User: The target is a DinB superfamily protein from Chitinophaga: METNPLIGITLSNWDSQVKRITTAFDNYKDEDMYLQVAPGRNRIIYILGHMTAVHDMLLPLLGLGERRYPNLDEFFITHPDSPETALPMPGELRTYWKDVNAAISAAFRQLSAEEWLDRHTMVTPEEFEKEPHRNRFNVLLSRLTHISYHLGQLALVNK

The starting design is an 87-residue minibinder: SDYYTKEMLEKVLLLFLENNPKAKKFNEMSEDDKEKTLKEFKETLFKYIVYGGPRLGIYEFDEDIDHEEVDFAFERLKKLYLEVVSQ

Co-folded model of the target and the binder:
């Protein structure tokens, strides 16, 4: 049951980056979650909810299951951050974040190397024949760089 | 920007209609159902941009999405939809 070494290294890096950004979020008091990461940019709580929704979508996008928290998209995907929008509480979002990441980490280990190179579910077979780079592994790498992007934002916020 | 091309918008329209066959009967809907359908269509555009676009893995990060540009793109997409369902 050993994972392909390249896949295994990538998943290990994924878990490491999730742990790092989770620690960064956990270091903020709940009241500080409403701070913007920079003037005119998103608040920390919005980034947490956004990251949670984006990771939650990996379940159906990679054919690994259904959304666990589909209602997050209304707050964190299809609307920009606004101080006037009622958001889920920081404690709820922290719980969702950890639940989603545990689920996708377990689910990622179910895919073979061949399955990682299959199309993701928003790409048709016809499109995939023309654009074979639009596979599940490319999605994983895109979301891995996305973690590092937001980790960089969080690292610059005064604590 | 080149991300909101007519070709991308036509793809989003096709995905919406494939996943929501009732949307083909838009003109037969109540005004409330029409508004709900257009809201769902706009959400499909956002979700395509964030989750499924041809540039996923190449494009800039989804946090940088300009919602006003998406609103403008959606007006273009809505026009295409209304043309298709009027036939």
């Amino acid at each position: 049951m050993e994972t392909n070494p390249l896949i295994g290294i990538t998943l290990s890096n994924w878990d490491s980056q999730v742990k790092r950004i989770t620690t960064a979020f956990d270091n903020y008091k709940d009241e500080d979650m409403y701070l913007q990461v920079a003037p005119g940019r998103n608040r920390i709580i919005y980034i947490l909810g956004h990251m949670t929704a984006v990771h939650d979508m990996l379940l159906p996008l990679l054919g690994l299951g259904e959304r666990r928290y589909p209602n997050l998209d209304e707050f964190f995907i299809t609307h920009p951050d606004s101080p006037e929008t009622a958001l889920p509480m920081p404690g709820e979002l922290r719980t969702y974040w950890k639940d989603v990441n545990a689920a996708i980490s377990a689910a990622f280990r179910q895919l073979s190397a061949e399955e990682w190179l299959d199309r993701h579910t928003m790409v048709t077979p016809e499109e995939f024949e023309k654009e074979p780079h639009r596979n599940r592994f490319n999605v994983l790498l895109s979301r891995l760089t996305h973690i590092s992007y937001h980790l960089g934002q969080l690292a610059l916020v005064n604590k | 920007s080149d991300y909101y091309t007519k070709e991308m918008l036509e793809k989003v329209l096709l995905l919406f209609l494939e996943n929501n066959p009732k949307a083909k009967k838009f003109n037969e809907m109540s005004e409330d159902d029409k508004e709900k359908t257009l809201k769902e269509f706009k959400e499909t555009l956002f979700k395509y941009i964030v989750y499924g676009g041809p540039r996923l893995g190449i494009y800039e990060f989804d946090e940088d999405i300009d919602h006003e540009e998406v609103d403008f793109a959606f007006e273009r997409l809505k026009k295409l939809y209304l043309e298709v369902v009027s036939q």

Where does it sit?

Reply: The binder's third helix lies against target Met57, Asp73, Ile77 and Thr78. The following loop reaches target His50, His146, Tyr149 and Arg41. All structures and changes in binding described here are predictions, not measurements.

User: What happens with Tyr51Glu and Leu56Phe in the binder?

Reply: This mutant is computed to be strongly unfavorable. Tyr51, on the third helix, rests against target Val54, Met57 and Ile77 and hydrogen-bonds to Asp73, while the binder's loop residue Leu56 touches target Val139. The mutant cannot be placed reliably, and neither swap can be blamed alone.

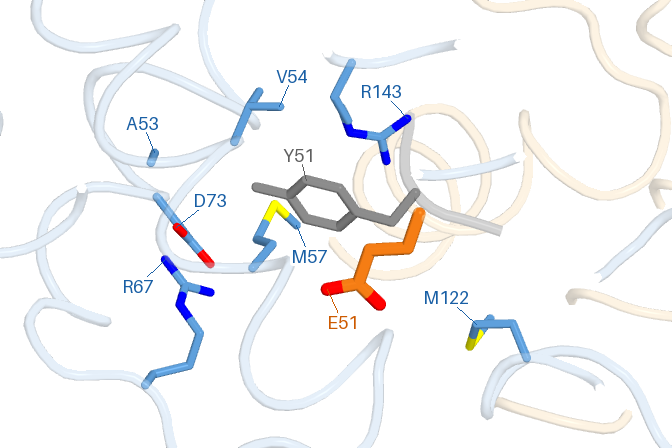
Tyr51Glu near target Val54, Met57 and Asp73, with the old side chain gray, the new one orange and target residues blue. Only one of the repeated predictions is pictured each time, with dashes for its possible hydrogen bonds; some don't hold up in repeat predictions, and the text doesn't count them.

User: And Asp62Gln?

Reply: It is computed to be unfavorable, so the start remains the working design. In the loop, Asp62 hydrogen-bonds to target His50 and His146. A longer, neutral amide may fit there less well, but there is no dependable model of its contacts.

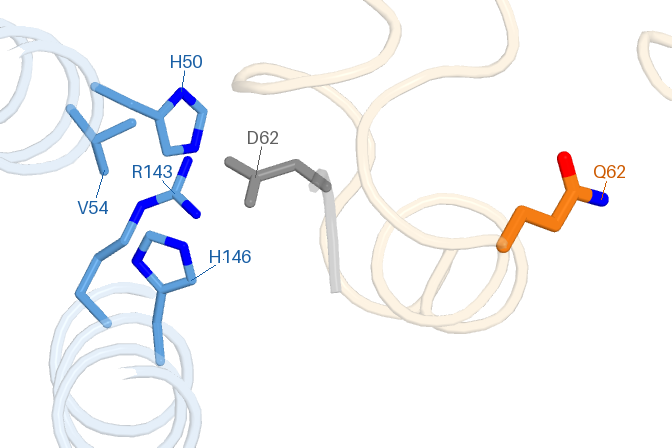
Asp62Gln, overlaid on the earlier pose, beside target His50 and His146.

User: What about Lys47Met?

Reply: The swap is computed to be favorable and enters the working design. This third-helix position trades a salt bridge with target Asp73 for contact with Met57, Leu61 and Met122, a nonpolar patch that plausibly suits methionine. The binder shifts: its Leu15 meets target Met122 and Thr124, and its Lys39 pairs with target Glu74, while its Glu43 and Val50 lose contacts.

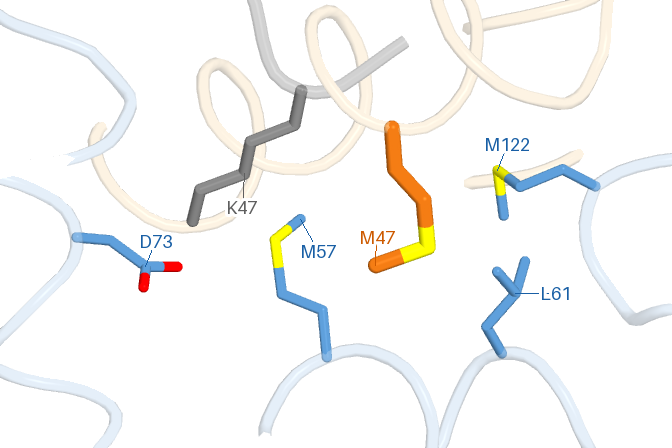
Lys47Met with target Met57, Leu61, Asp73 and Met122.

User: How do Tyr48Trp and Glu60Asn fare?

Reply: They are computed to be neutral and are not kept. On the third helix, tryptophan only grazes target Met122, which tyrosine lies against. In the loop, Asn60 hydrogen-bonds to target Ser142, which glutamate hardly reaches. The effects may cancel, or both may be small.

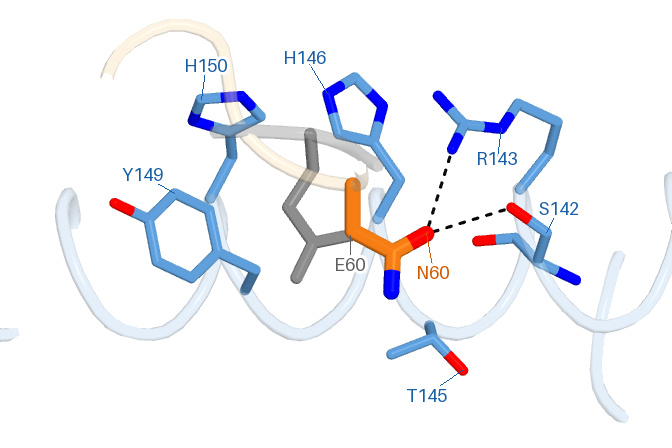
Glu60Asn near target Ser142, Arg143 and Thr145.

User: What of Leu15Val with Met47Ser?

Reply: The computed effect is strongly unfavorable. Leu15, on the first helix, and Met47 both touch target Met122, and Met47 also covers target Met57 and Leu61. Shortening both probably strips away nonpolar packing, though the mutant has no trustworthy pose to show it.

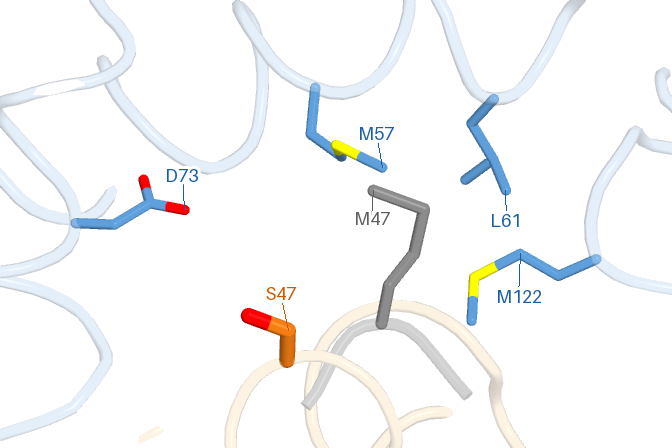
Met47Ser with target Met57, Leu61 and Met122.

User: And Thr44His with Glu63Gln?

Reply: That pair is computed to be unfavorable. Loop residue Glu63 forms a salt bridge with target Arg41 and hydrogen bonds with Tyr149 and Gln153, whereas glutamine merely leans on Tyr149. On the third helix, His44 loses most of threonine's contact with target Met122. The missing charge is a plausible cause, but is not tested separately.

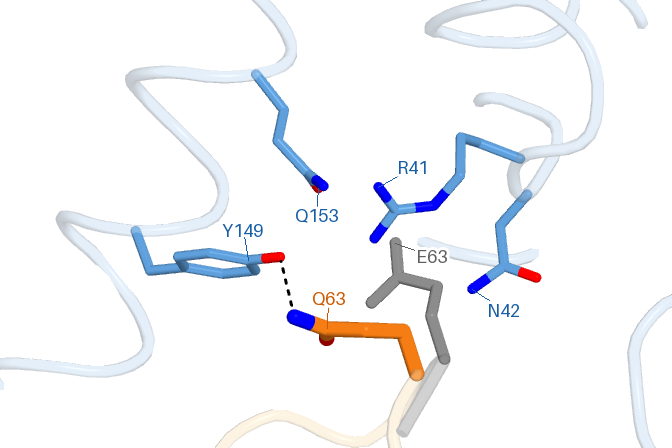
Glu63Gln among target Arg41, Asn42, Tyr149 and Gln153.

User: What does Tyr51Glu do alongside Asp62Pro?

Reply: Together they are computed to be unfavorable. Glu51 gains a salt bridge with target Arg134 but gives up tyrosine's packing against Leu61, Val139 and Arg143. Binder Pro62 touches target His146, losing aspartate's hydrogen bond to Asn42 and contact with His50. The backbone bond from binder Gly52 to target Arg134 also goes, so the losses apparently outweigh the gains.

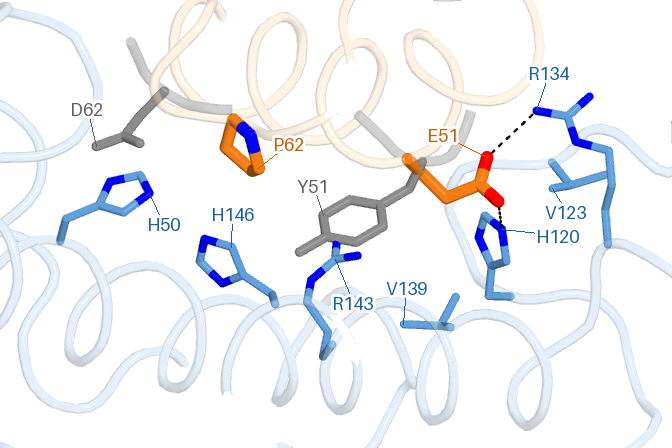
Tyr51Glu and Asp62Pro with target His50, His120, Arg134 and His146.

User: How about Gly53Trp?

Reply: It is computed to be unfavorable. Either residue only brushes target Arg134, so the contacts do not explain this. The loop may need a backbone shape that glycine adopts more easily.

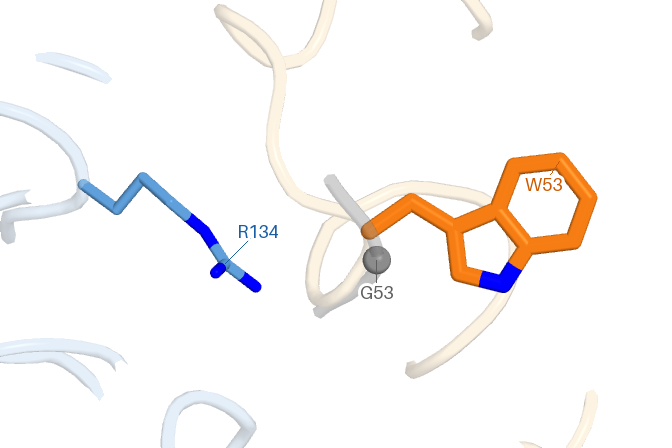
Gly53Trp beside target Arg134.

User: And Asp32Glu with Val50Ile?

Reply: This mutant is computed to be favorable and becomes the working design. Both positions lie on the third helix: residue 32 has no lasting target contact either way, and Ile50 skims target Val54 as well as the Arg143 that valine skims. Next door, binder Tyr51 gains contact with target Met57 and Leu58 and a hydrogen bond to the Val54 backbone. The benefit may be indirect, and cannot be assigned to either swap.

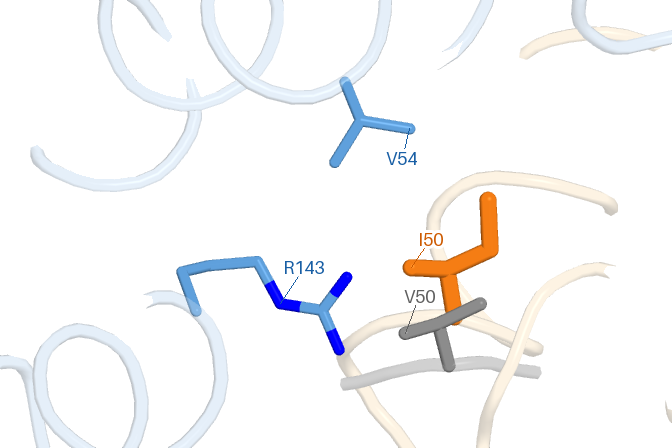
Val50Ile near target Val54 and Arg143.

User: What comes of Phe61Asp and His67Tyr?

Reply: Computed binding is about unchanged, and neither is kept. Loop residue 61 still touches target Tyr149, now with a hydrogen bond. On the fourth helix, tyrosine covers target Thr78, His79 and Pro80 as histidine does. Retaining those partners may explain the tolerance.

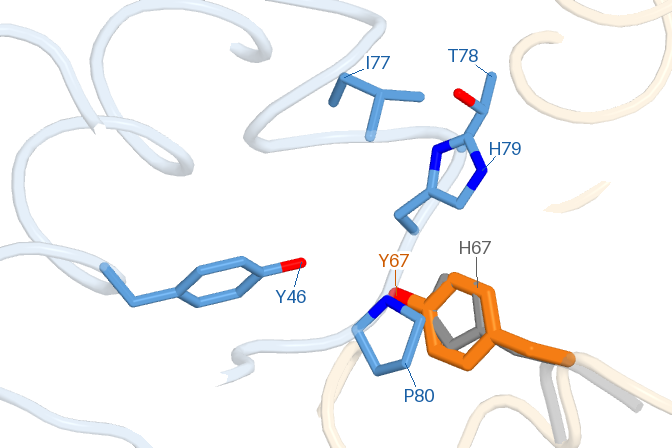
His67Tyr against target Thr78, His79 and Pro80.

User: What about Glu43Ser with Tyr51Val?

Reply: The pair is computed to be strongly favorable, and both join the working design. Glu43, on the third helix, holds its negative charge near target Asp73; serine offers a hydrogen bond instead, probably relieving repulsion. Val51 keeps only target Leu61 and Arg143 from tyrosine's broad footprint, while binder Asn19 gains a hydrogen bond to the backbone of target Thr121. A smaller residue may let the binder settle differently, but the two contributions cannot be separated.

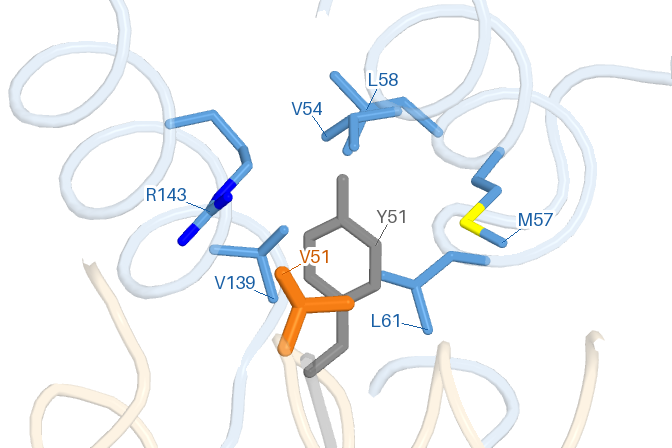
Tyr51Val among target Met57, Leu61, Val139 and Arg143.

User: And Asp62Pro by itself?

Reply: Here it is computed to be neutral, so aspartate stays. Proline loses the hydrogen bond to target His50 but still touches it and reaches His150. That packing, with a new backbone bond from binder Glu60 to target Arg143, may compensate.

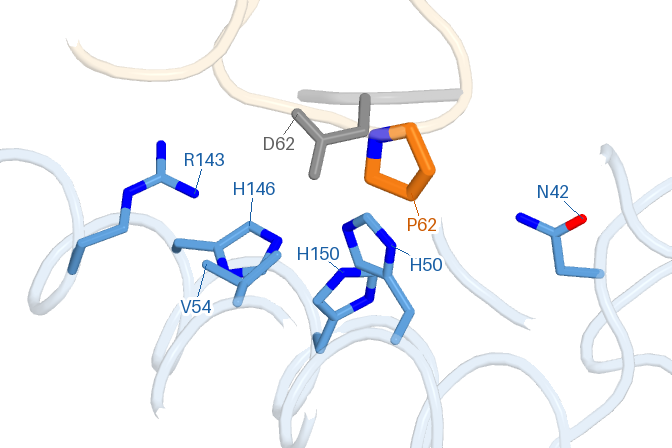
Asp62Pro near target His50, His146 and His150.

User: How do Lys42Asn and Pro54Trp compare?

Reply: They are computed to be strongly unfavorable. On the third helix, Asn42 loses lysine's contact with target Thr78. In the loop, Pro54 rests on target Arg134, whereas tryptophan scarcely reaches Ser142 and Arg143. The binder moves, breaking its Gly52 backbone bond to target Arg134 and bringing its own Arg55 near that positive charge. Disturbing the loop may be costly, though either swap could contribute.

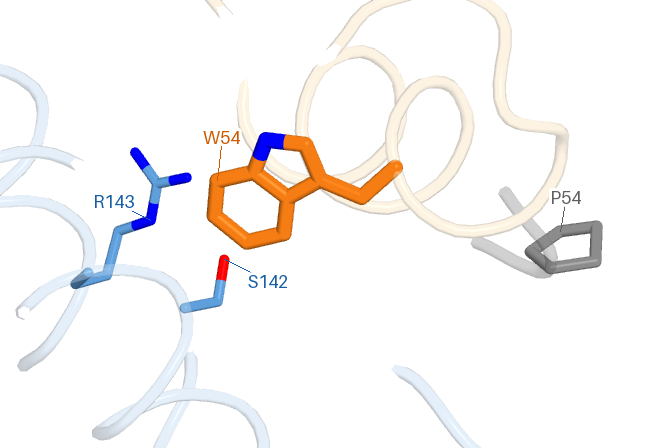
Pro54Trp near target Ser142 and Arg143, with the old binder overlaid on the new pose.

User: What does Leu14Glu do?

Reply: Its computed effect is neutral, and it is set aside. Both side chains sit on the first helix at the interface's edge, just grazing target Thr124. Binder Leu15 gains contact with that threonine, while binder Lys11 loses its salt bridge to target Glu127.

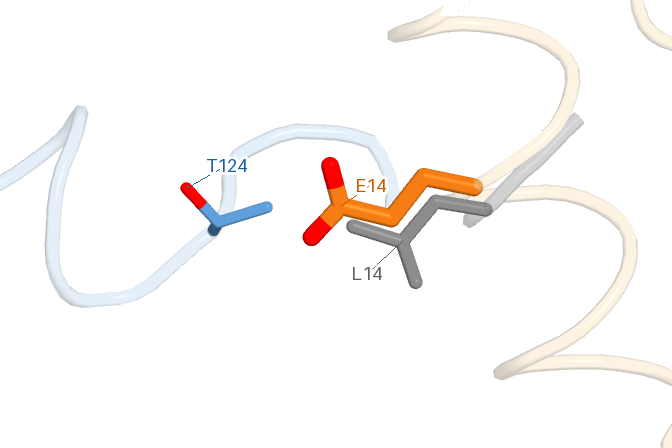
Leu14Glu beside target Thr124.

User: And Phe46Tyr with Val51Glu?

Reply: This mutant is computed to be neutral, leaving the working design unchanged. Either ring at third-helix position 46 lies on target Ile77 and Thr78. Glu51 keeps valine's contact with target Leu61, hydrogen-bonds to Ser142 and forms a salt bridge with Arg143, while binder Ser43 and Leu56 lose packing. Unlike the earlier Glu51 mutants, this one holds level, suggesting that the surrounding residues matter.

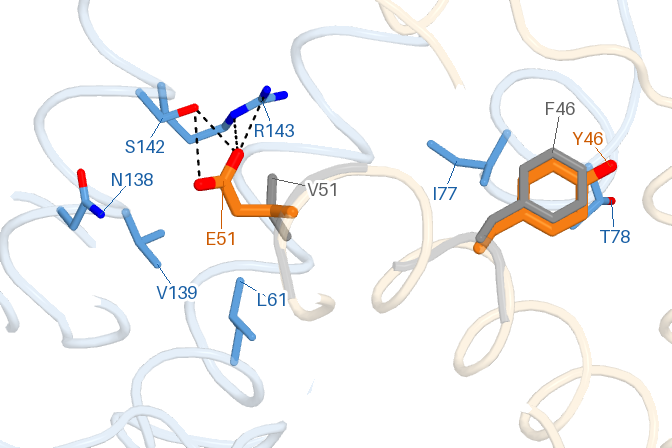
Val51Glu and Phe46Tyr with target Leu61, Ile77, Thr78 and Arg143.

User: Which design comes out best overall?

Reply: The one carrying Asp32Glu, Glu43Ser, Lys47Met, Val50Ile and Tyr51Val, computed to be strongly favorable relative to the start, with a confidently modelled interface.

Its sequence is: SDYYTKEMLEKVLLLFLENNPKAKKFNEMSEEDKEKTLKEFKSTLFMYIIVGGPRLGIYEFDEDIDHEEVDFAFERLKKLYLEVVSQ

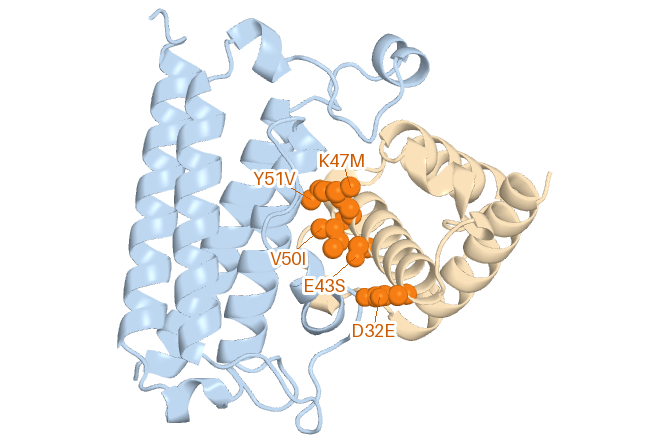
The whole complex, with the target pale blue, the binder pale orange and side chains that differ from the start as orange spheres.

User: What does this target want from a binder?

Reply: The predictions favor a long nonpolar residue at binder position 47, against target Met57, Leu61 and Met122, with binder Leu15 alongside. Methionine there is the only gain traced to a single swap. They also favor small, polar Ser43 facing target Asp73, together with compact Val51, and Ile50 together with Glu32. Rings at binder positions 46 and 67 cover the surface around target Thr78, and tyrosine appears acceptable at both.

In the binder's loop, they favor keeping Gly53 and Pro54 near target Arg134, and acidic Glu63 facing target Arg41, though the evidence for 54 and 63 comes from paired swaps. Position 62 takes aspartate or, in the final setting, proline.

They argue against shortening binder residues 15 and 47 together, tryptophan at 53 or 54, glutamine at 62 and, more tentatively, like charges beside target Asp73 or Arg134.